Substitutions in a minibinder against an RCK C-terminal domain

The surface covered by the binder lay on an RCK C-terminal domain-containing protein from Actinomycetes, possibly a single domain of the full protein. It comprised strands rich in valine and alanine, the loops beside them and a neighbouring helical stretch. Every structure here was computed, and every statement about binding rests on a predicted rating of the interface rather than a measurement.

Target: MRVRVEQTPLPGIGVRHDLVTSSGRTVGVVSHRNGRRDLVLYDVDDPDASLASIPLTDDEAEALADVLGASLMLGQLAGLRQQAAGLLTEQVALPAGSPFVGRRLGDTRARSRTGASIVAVLRDREVIASPEPSFRFETNDVVVAVGTRQGLDGVTAILAGDDG

Starting binder: SLAEYLSPEEREELRILTAIVISRGRRFAALEAQGIDVEEFSKSNPDLGWPVRVALSLTVEVLELLFLYIQRRRRARRQ

Predicted structure:
């Protein structure tokens, strides 16, 4: 059964959208006329009293909505949630002398060799998410990888040229 | 704002992880929109569940950072 979202106009301010969680807590979003959004957690004992108010930019609101949506979809995969335990995320800088500068991400064979996955490359403060195997590394790239401790150590070794 | 309650390192981590989660989550949503039951598909092929495990792990890290921000903001405003 879907949770009801109540919409309340706020004259002179904007619009408020609220829901009540299964624990009885009211969570809302106040969308101001100037375009700002506030994420609001209300007092269980007084639903007109806020406990926390977090202003969000448009980008932050979109990101939060996407994260929450992705989490709900993944939560329905209950048999797989247990397998997320023990996974680590690390940034692994491409060393200056790496044999992979100028070569393709797929040439590492990181997933098959280590069990870890390269999930992004950081370049000039940009996040290149979910890069294709044809992606080519450049000097100063930082690899973001997910895997076990052993798998991540393997990625570090591969990128350093220790693929023995 | 995030700058008020998260360190520069925490904000950067949140930015990076959020971008990755969004990219992967949109892929799963597109599969569901095409009528593919991602849950059923993943259960029938354990090796195909790895992308889901990765996305879940990253989503948990993002949620932990967001909860940390909320908790610190609540503490500061109660003074």
């Amino acid at each position: 059964m879907r949770v009801r979202v109540e919409q309340t106009p706020l004259p002179g301010i904007g619009v408020r959208h609220d829901l009540v969680t299964s624990s009885g807590r009211t969570v809302g979003v106040v969308s101001h006329r100037n375009g700002r959004r506030d994420l609001v957690l209300y007092d269980v004992d007084d639903p007109d009293a806020s406990l926390a108010s977090i202003p969000l930019t448009d980008d932050e609101a979109e990101a939060l909505a996407d994260v929450l949506g992705a989490s709900l979809m993944l939560g329905q995969l209950a048999g797989l949630r247990q397998q997320a335990a023990g996974l680590l995320t690390e940034q692994v800088a491409l060393p200056a002398g790496s044999p992979f500068v100028g070569r393709r991400l797929g040439d590492t064979r990181a997933r098959s060799r280590t069990g870890a996955s390269i999930v992004a490359v950081l370049r000039d403060r940009e996040v290149i998410a979910s890069p294709e195997p044809s992606f080519r590394f450049e000097t100063n790239d930082v690899v973001v990888a997910v895997g076990t401790r052993q798998g991540l150590d393997g990625v570090t070794a591969i990128l350093a040229g220790d693929d023995g | 704002s995030l700058a008020e309650y998260l360190s520069p390192e925490e904000r950067e981590e949140l930015r990076i992880l959020t971008a990755i989660v969004i990219s992967r989550g949109r892929r799963f949503a597109a599969l569901e929109a095409q009528g593919i039951d991602v849950e059923e598909f993943s259960k029938s092929n354990p090796d195909l569940g790895w992308p889901v495990r990765v996305a879940l792990s990253l989503t948990v890290e993002v949620l932990e950072l967001l909860f940390l921000y909320i908790q610190r903001r609540r503490r500061a405003r109660r003074q």

The 79-residue binder began with its first and third helices against the target. In the first helix, I16, A19 and I20 covered target V119, A120, L122 and V127, while R15 and S23 hydrogen-bonded to the backbone of target R125 and to target S130, respectively. In the third, W50, R53, V54, S57 and L58 lay over target L87, T89, R111 and V146, with hydrogen bonds from W50 to target S117 and from E61 to target T89. Each candidate was made from, and compared with, the reference, meaning the best design up to that point. All substitutions were in the binder.

With the starting design as the baseline, E12D and E39T left predicted affinity about level. Neither position, in the first and second helices respectively, held a steady target contact before or after, which probably explained the tolerance. Binder L63 newly touched target L77, but the reference stood.

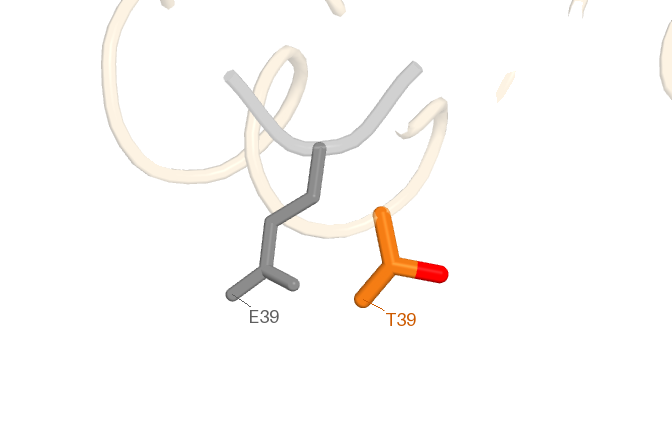
E39T, with no target residue near enough to draw; close-ups show old side chains in gray, new ones in orange and target residues in blue. Dashes in these pictures mark polar contacts in a single prediction; some don't hold up in repeat predictions, and the text doesn't count them.

The candidate with S1F, E12Q and R15E was flagged for a large loss of predicted affinity. It could not be placed confidently on the target and was dropped. Of these residues, only R15 had been engaged, through the backbone of target R125. Glutamate cannot donate arginine's hydrogen bond, making R15E the likeliest cause, though it was not tested alone.

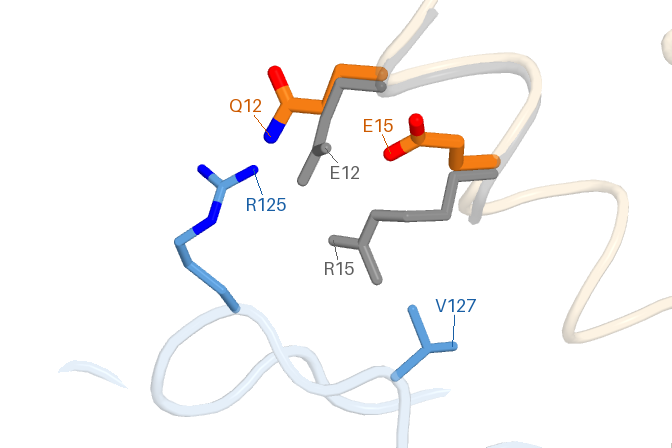
R15E and E12Q with target R125 and V127.

It seemed that S23N and R26A, placed in the first helix, were highly unfavorable to predicted binding. No reliable pose emerged, and the pair was discarded. Binder S23 had hydrogen-bonded to target S130, whereas R26 had no lasting partner. The longer asparagine may not have fitted where the small hydroxyl did.

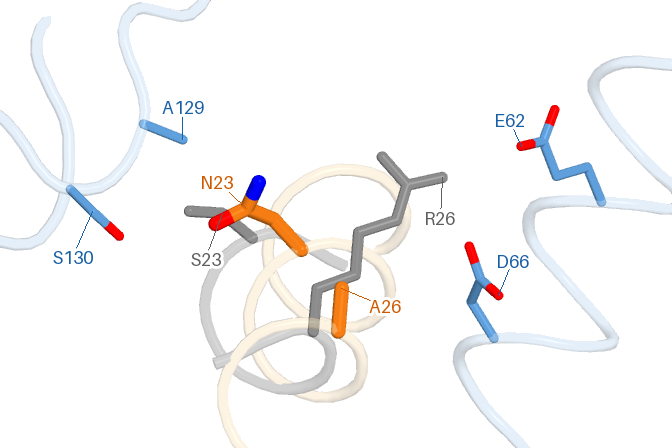
S23N and R26A with target E62, D66, A129 and S130.

As a result of A19L and R26Y, predicted affinity fell sharply. The binder's position again became uncertain, and the reference was kept. Binder A19 had rested against target V127, where leucine may have been too bulky. However, this candidate and the previous one both removed R26, so a role for that arginine could not be excluded.

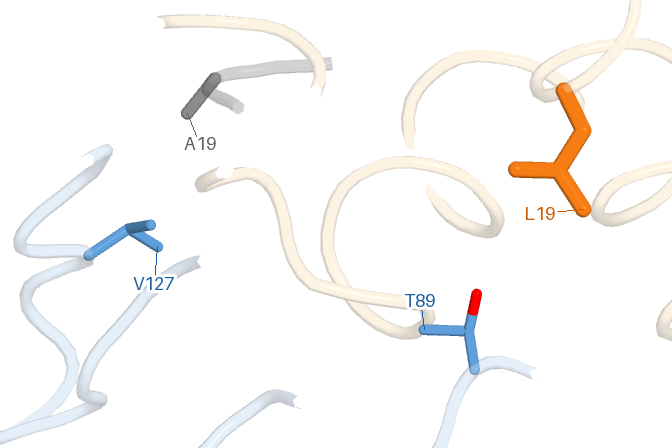
A19L with target T89 and V127.

The R24M, W50Q and V60A candidate had a tighter modelled grip than before and became the reference. In the third helix, Q50 gave up tryptophan's packing on target L87, kept the contact with target R111 and the hydrogen bond to target S117, and added one to the backbone of target G115. A60 settled against target L80 and R81, which valine had not steadily touched, suggesting that a smaller side chain let the helices approach. Binder L56 also reached target L80, and binder R53 bonded to the backbone of target A85. M24, like the arginine before it, only grazed the target. No substitution could be credited individually.

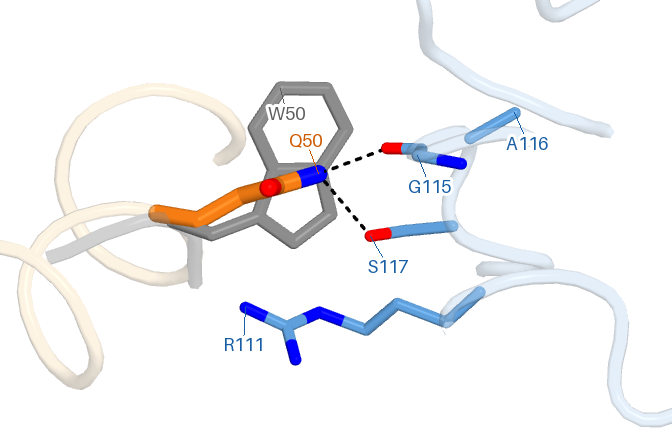
W50Q with target R111, G115, A116 and S117.

The effect of T18S and G49H on predicted binding was neutral. These positions, in the first and third helices, stayed clear of the target with either residue, so their size apparently mattered little. Neither change was retained.

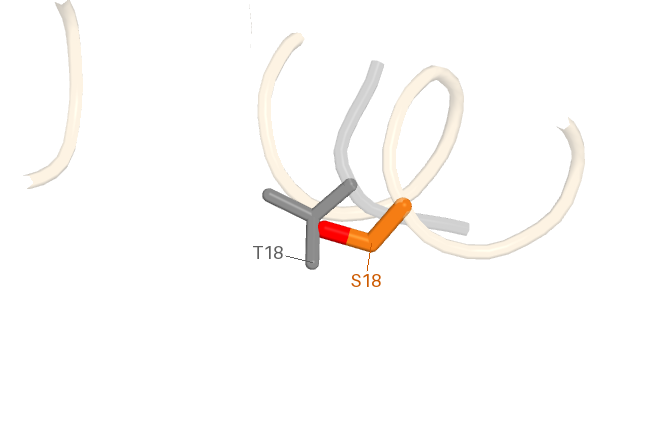
T18S, with no target residue near enough to draw.

Relative to the reference, E12W and R77K greatly lowered predicted affinity. The model found no dependable pose, and both were abandoned. In this reference, binder E12 formed a salt bridge with target R125, while binder R77 only brushed target E62. Replacing the acid with a large aromatic ring was plausibly the more disruptive step, although the two were not separated.

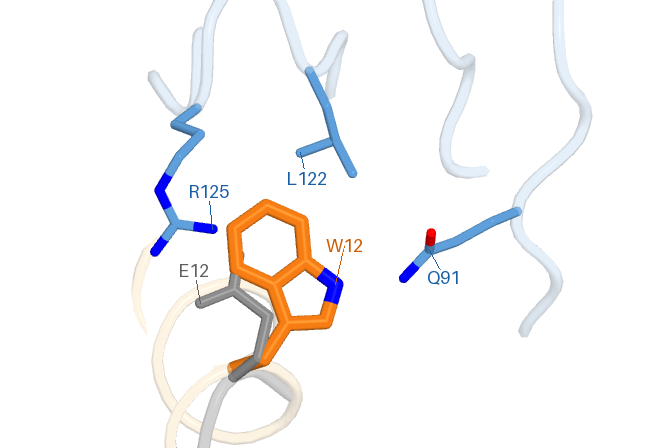
E12W with target Q91, L122 and R125.

For P51D and I70E, both in the third helix, the calculation indicated an affinity gain, and this candidate became the reference. Proline had made no steady contact, but D51 formed a salt bridge with target R111, as did nearby binder D47. Position 70 went from skimming target M73 to having no partner. Binder R27 lost its packing on target S130, and binder R53 its contacts with target A85 and L87. Charge pairing offered a likely explanation, though removing a helical proline or changing position 70 might also have helped.

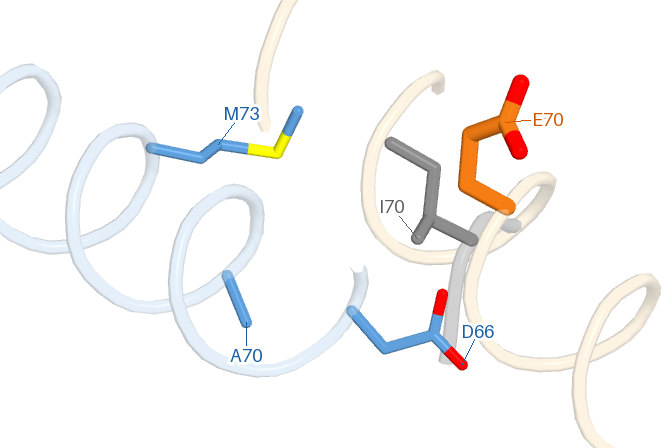
I70E with target D66, A70 and M73.

Introducing A55Y and F67L into the third helix appeared favorable to predicted binding, and both were carried into a new reference. Binder L67 kept phenylalanine's contacts with target A70 and M73 and also reached target L74, perhaps because a flexible aliphatic side chain suited this nonpolar patch. Position 55 stayed off the target, so the contacts could not explain any contribution from the tyrosine.

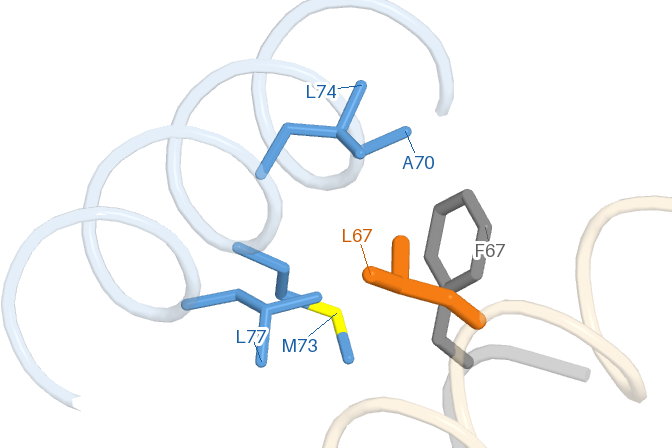
F67L with target A70, M73, L74 and L77.

Following E12N, A60S and E64K, predicted affinity decreased, and the candidate was set aside. Binder E64 had lain against target L77 and formed a salt bridge with target R81; lysine did neither and may have been repelled by the arginine. S60 lost alanine's packing on target L80 and R81, and N12 lost a marginal contact with target R125. The pose shifted, and binder L56 came away from target L80 and Q83.

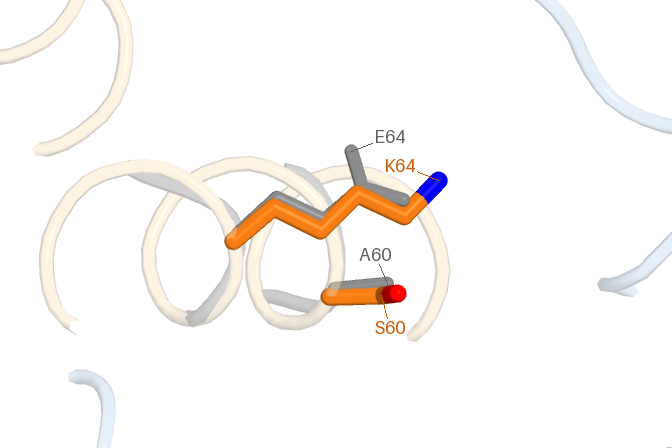
A60S and E64K, with no target residue near enough to draw.

With R27N and L63I, the modelled grip was essentially no tighter or looser, so the reference remained. Binder position 27 just reached target S130 with either residue. I63 lay against target M73 as leucine had, suggesting that this site accepted either shape of aliphatic side chain.

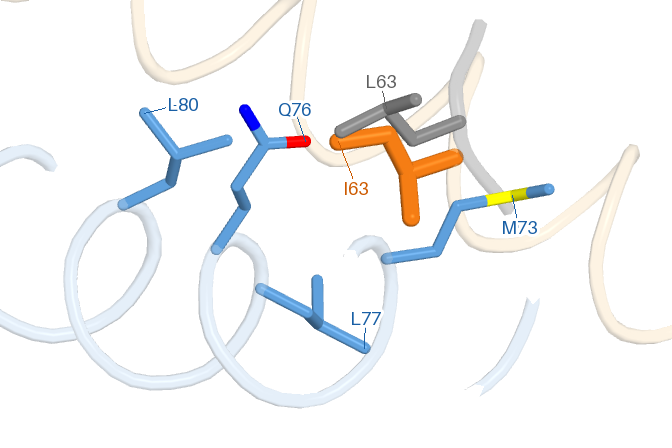
L63I with target M73, Q76, L77 and L80.

The combined effect of R53Y, L56Y and L58Y on predicted binding was strongly negative, and none was kept. Y53 spread from target L87 onto L80 and A84, and Y56 touched target L77 and L80 in place of L80 and Q83. Y58 hydrogen-bonded to target T89 but gave up leucine's packing on target T89, V119 and V146. The pose moved, with binder S57, A60 and E61 losing contacts with target L87, L80 and T89, respectively. Together, the rings were probably too large for this closely fitted part of the third helix.

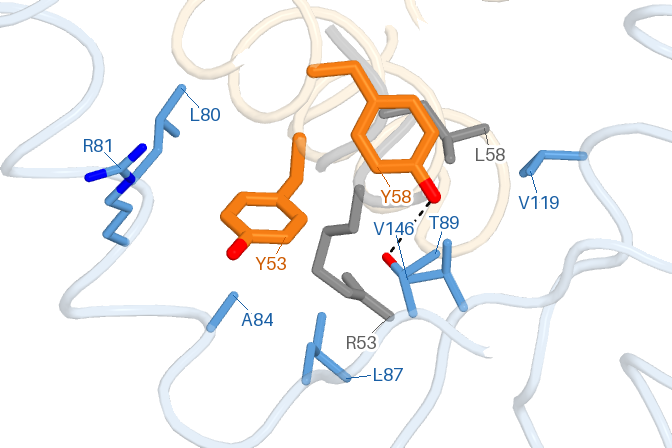
R53Y and L58Y with target L80, A84, L87, T89, V119 and V146.

Against the same baseline, P46E and Q50W kept predicted affinity about where it was and were not adopted. Position 46 stayed out of contact. Q50 by now only skirted the target, whereas tryptophan lay against target L87, R111 and G147 and hydrogen-bonded to target S117. Those gains may have been offset by the lost bonds from binder D47 and D51 to target R111, and by binder L58 leaving target V119.

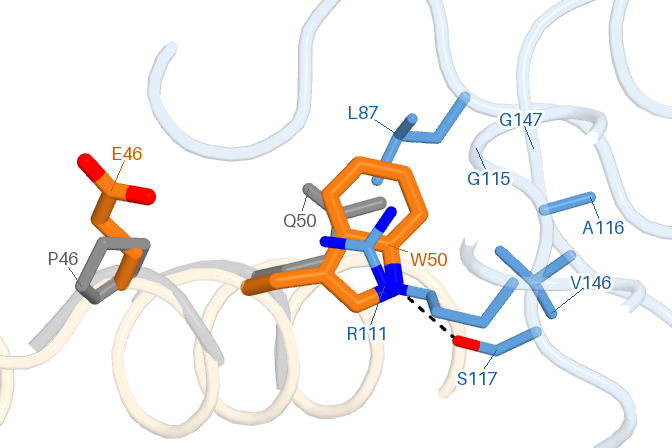
Q50W and P46E with target L87, R111, S117 and G147.

T59I and L67I registered as making little difference to predicted affinity, and the reference was unchanged. Binder T59 had touched target L80, and binder L67 had covered target A70, M73 and L74; neither isoleucine held a steady contact. The contacts did not explain this tolerance, which cautioned against treating leucine at position 67 as essential.

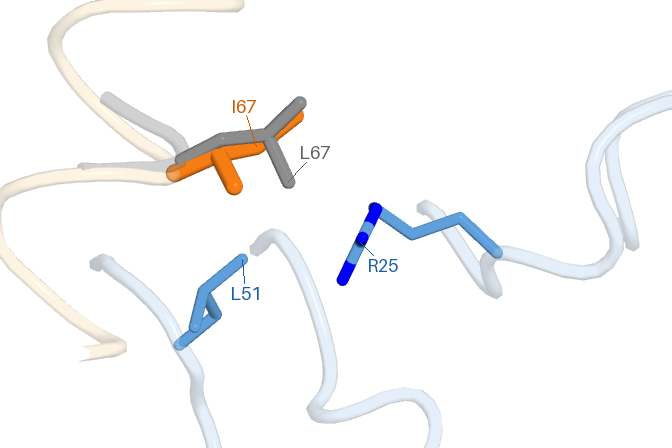
L67I with target R25 and L51.

Placed in the reference, A60N, L67E and R74A seemed inconsequential for predicted binding and were not taken forward. N60 kept only a faint contact with target R81, A74 lost arginine's packing on target D66 and V67, and E67 traded the nonpolar patch for a salt bridge with target R25. The pose shifted, bringing binder V21 onto target V67 and binder I22 onto target A63 and D66. These new contacts may have compensated.

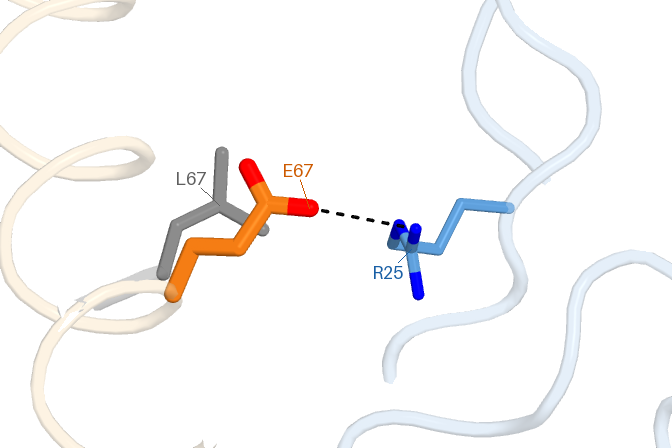
L67E with target R25.

As a result of E12K, M24Q and L67Q, computed affinity declined, and the reference was retained. Q24 gained a hydrogen bond to target S130, but Q67 kept only target L74 of leucine's partners, and the pose moved. K12 lost the slight contact with target R125, which it may have repelled. Since position 67 had tolerated lost packing in other candidates, glutamine there could not simply be blamed.

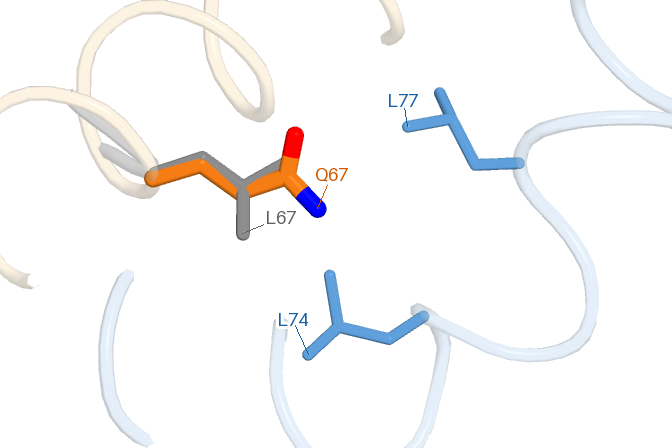
L67Q with target L74 and L77.

The Q34N, Q50F and A60V candidate had a looser predicted grip and was also set aside. Position 34, in the first helix, stayed off the target. F50 hydrogen-bonded through its backbone to target R111, while binder D47 lost its equivalent bond. Binder R27 and S42 gained contacts with target S130 and R111, respectively. V60 still touched target L80 and R81, but binder L56 left target L80, hinting that the branched valine hindered close packing.

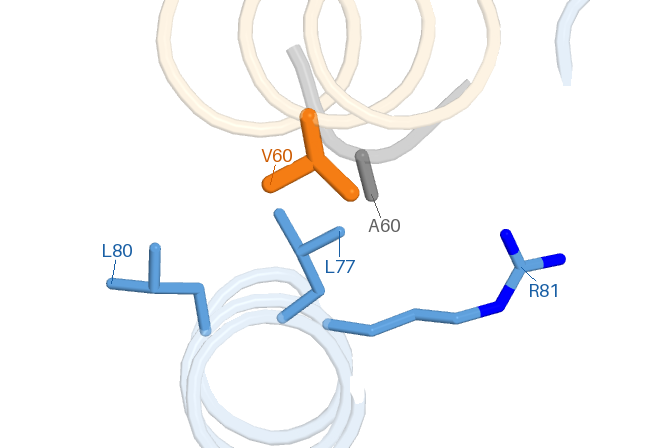
A60V with target L77, L80 and R81.

The best design overall was therefore the ninth candidate, carrying R24M, W50Q, P51D, A55Y, V60A, F67L and I70E. Its predicted binding was far better than that of the start, and its interface was modelled with confidence.

Final binder: SLAEYLSPEEREELRILTAIVISMGRRFAALEAQGIDVEEFSKSNPDLGQDVRVYLSLTAEVLELLLLYEQRRRRARRQ

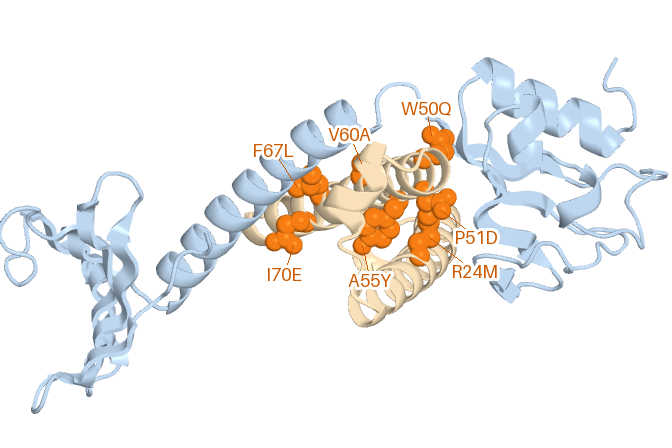
The final complex, with the target in pale blue, the binder in pale orange and side chains differing from the start as orange spheres.

Overall, the predictions favored a binder that covered the target's strands with aliphatic I16, A19, I20, V54 and L58, flanked by hydrogen bonds from R15, S23 and E61. Along the target's helical stretch, they favored a small A60 with nonpolar L56 and L63, while position 67 did well with leucine but was more permissive. Charges were complementary: binder D51 and E64 met target R111 and R81, and binder R73 and R77 met target D66 and E62. Position 50 accepted glutamine or tryptophan. The changes to avoid, all inferred from combined substitutions, were charge reversal at binder positions 12, 15 or 64, added bulk at 12, 19 or 23, valine or serine at 60, and tyrosines together at 53, 56 and 58.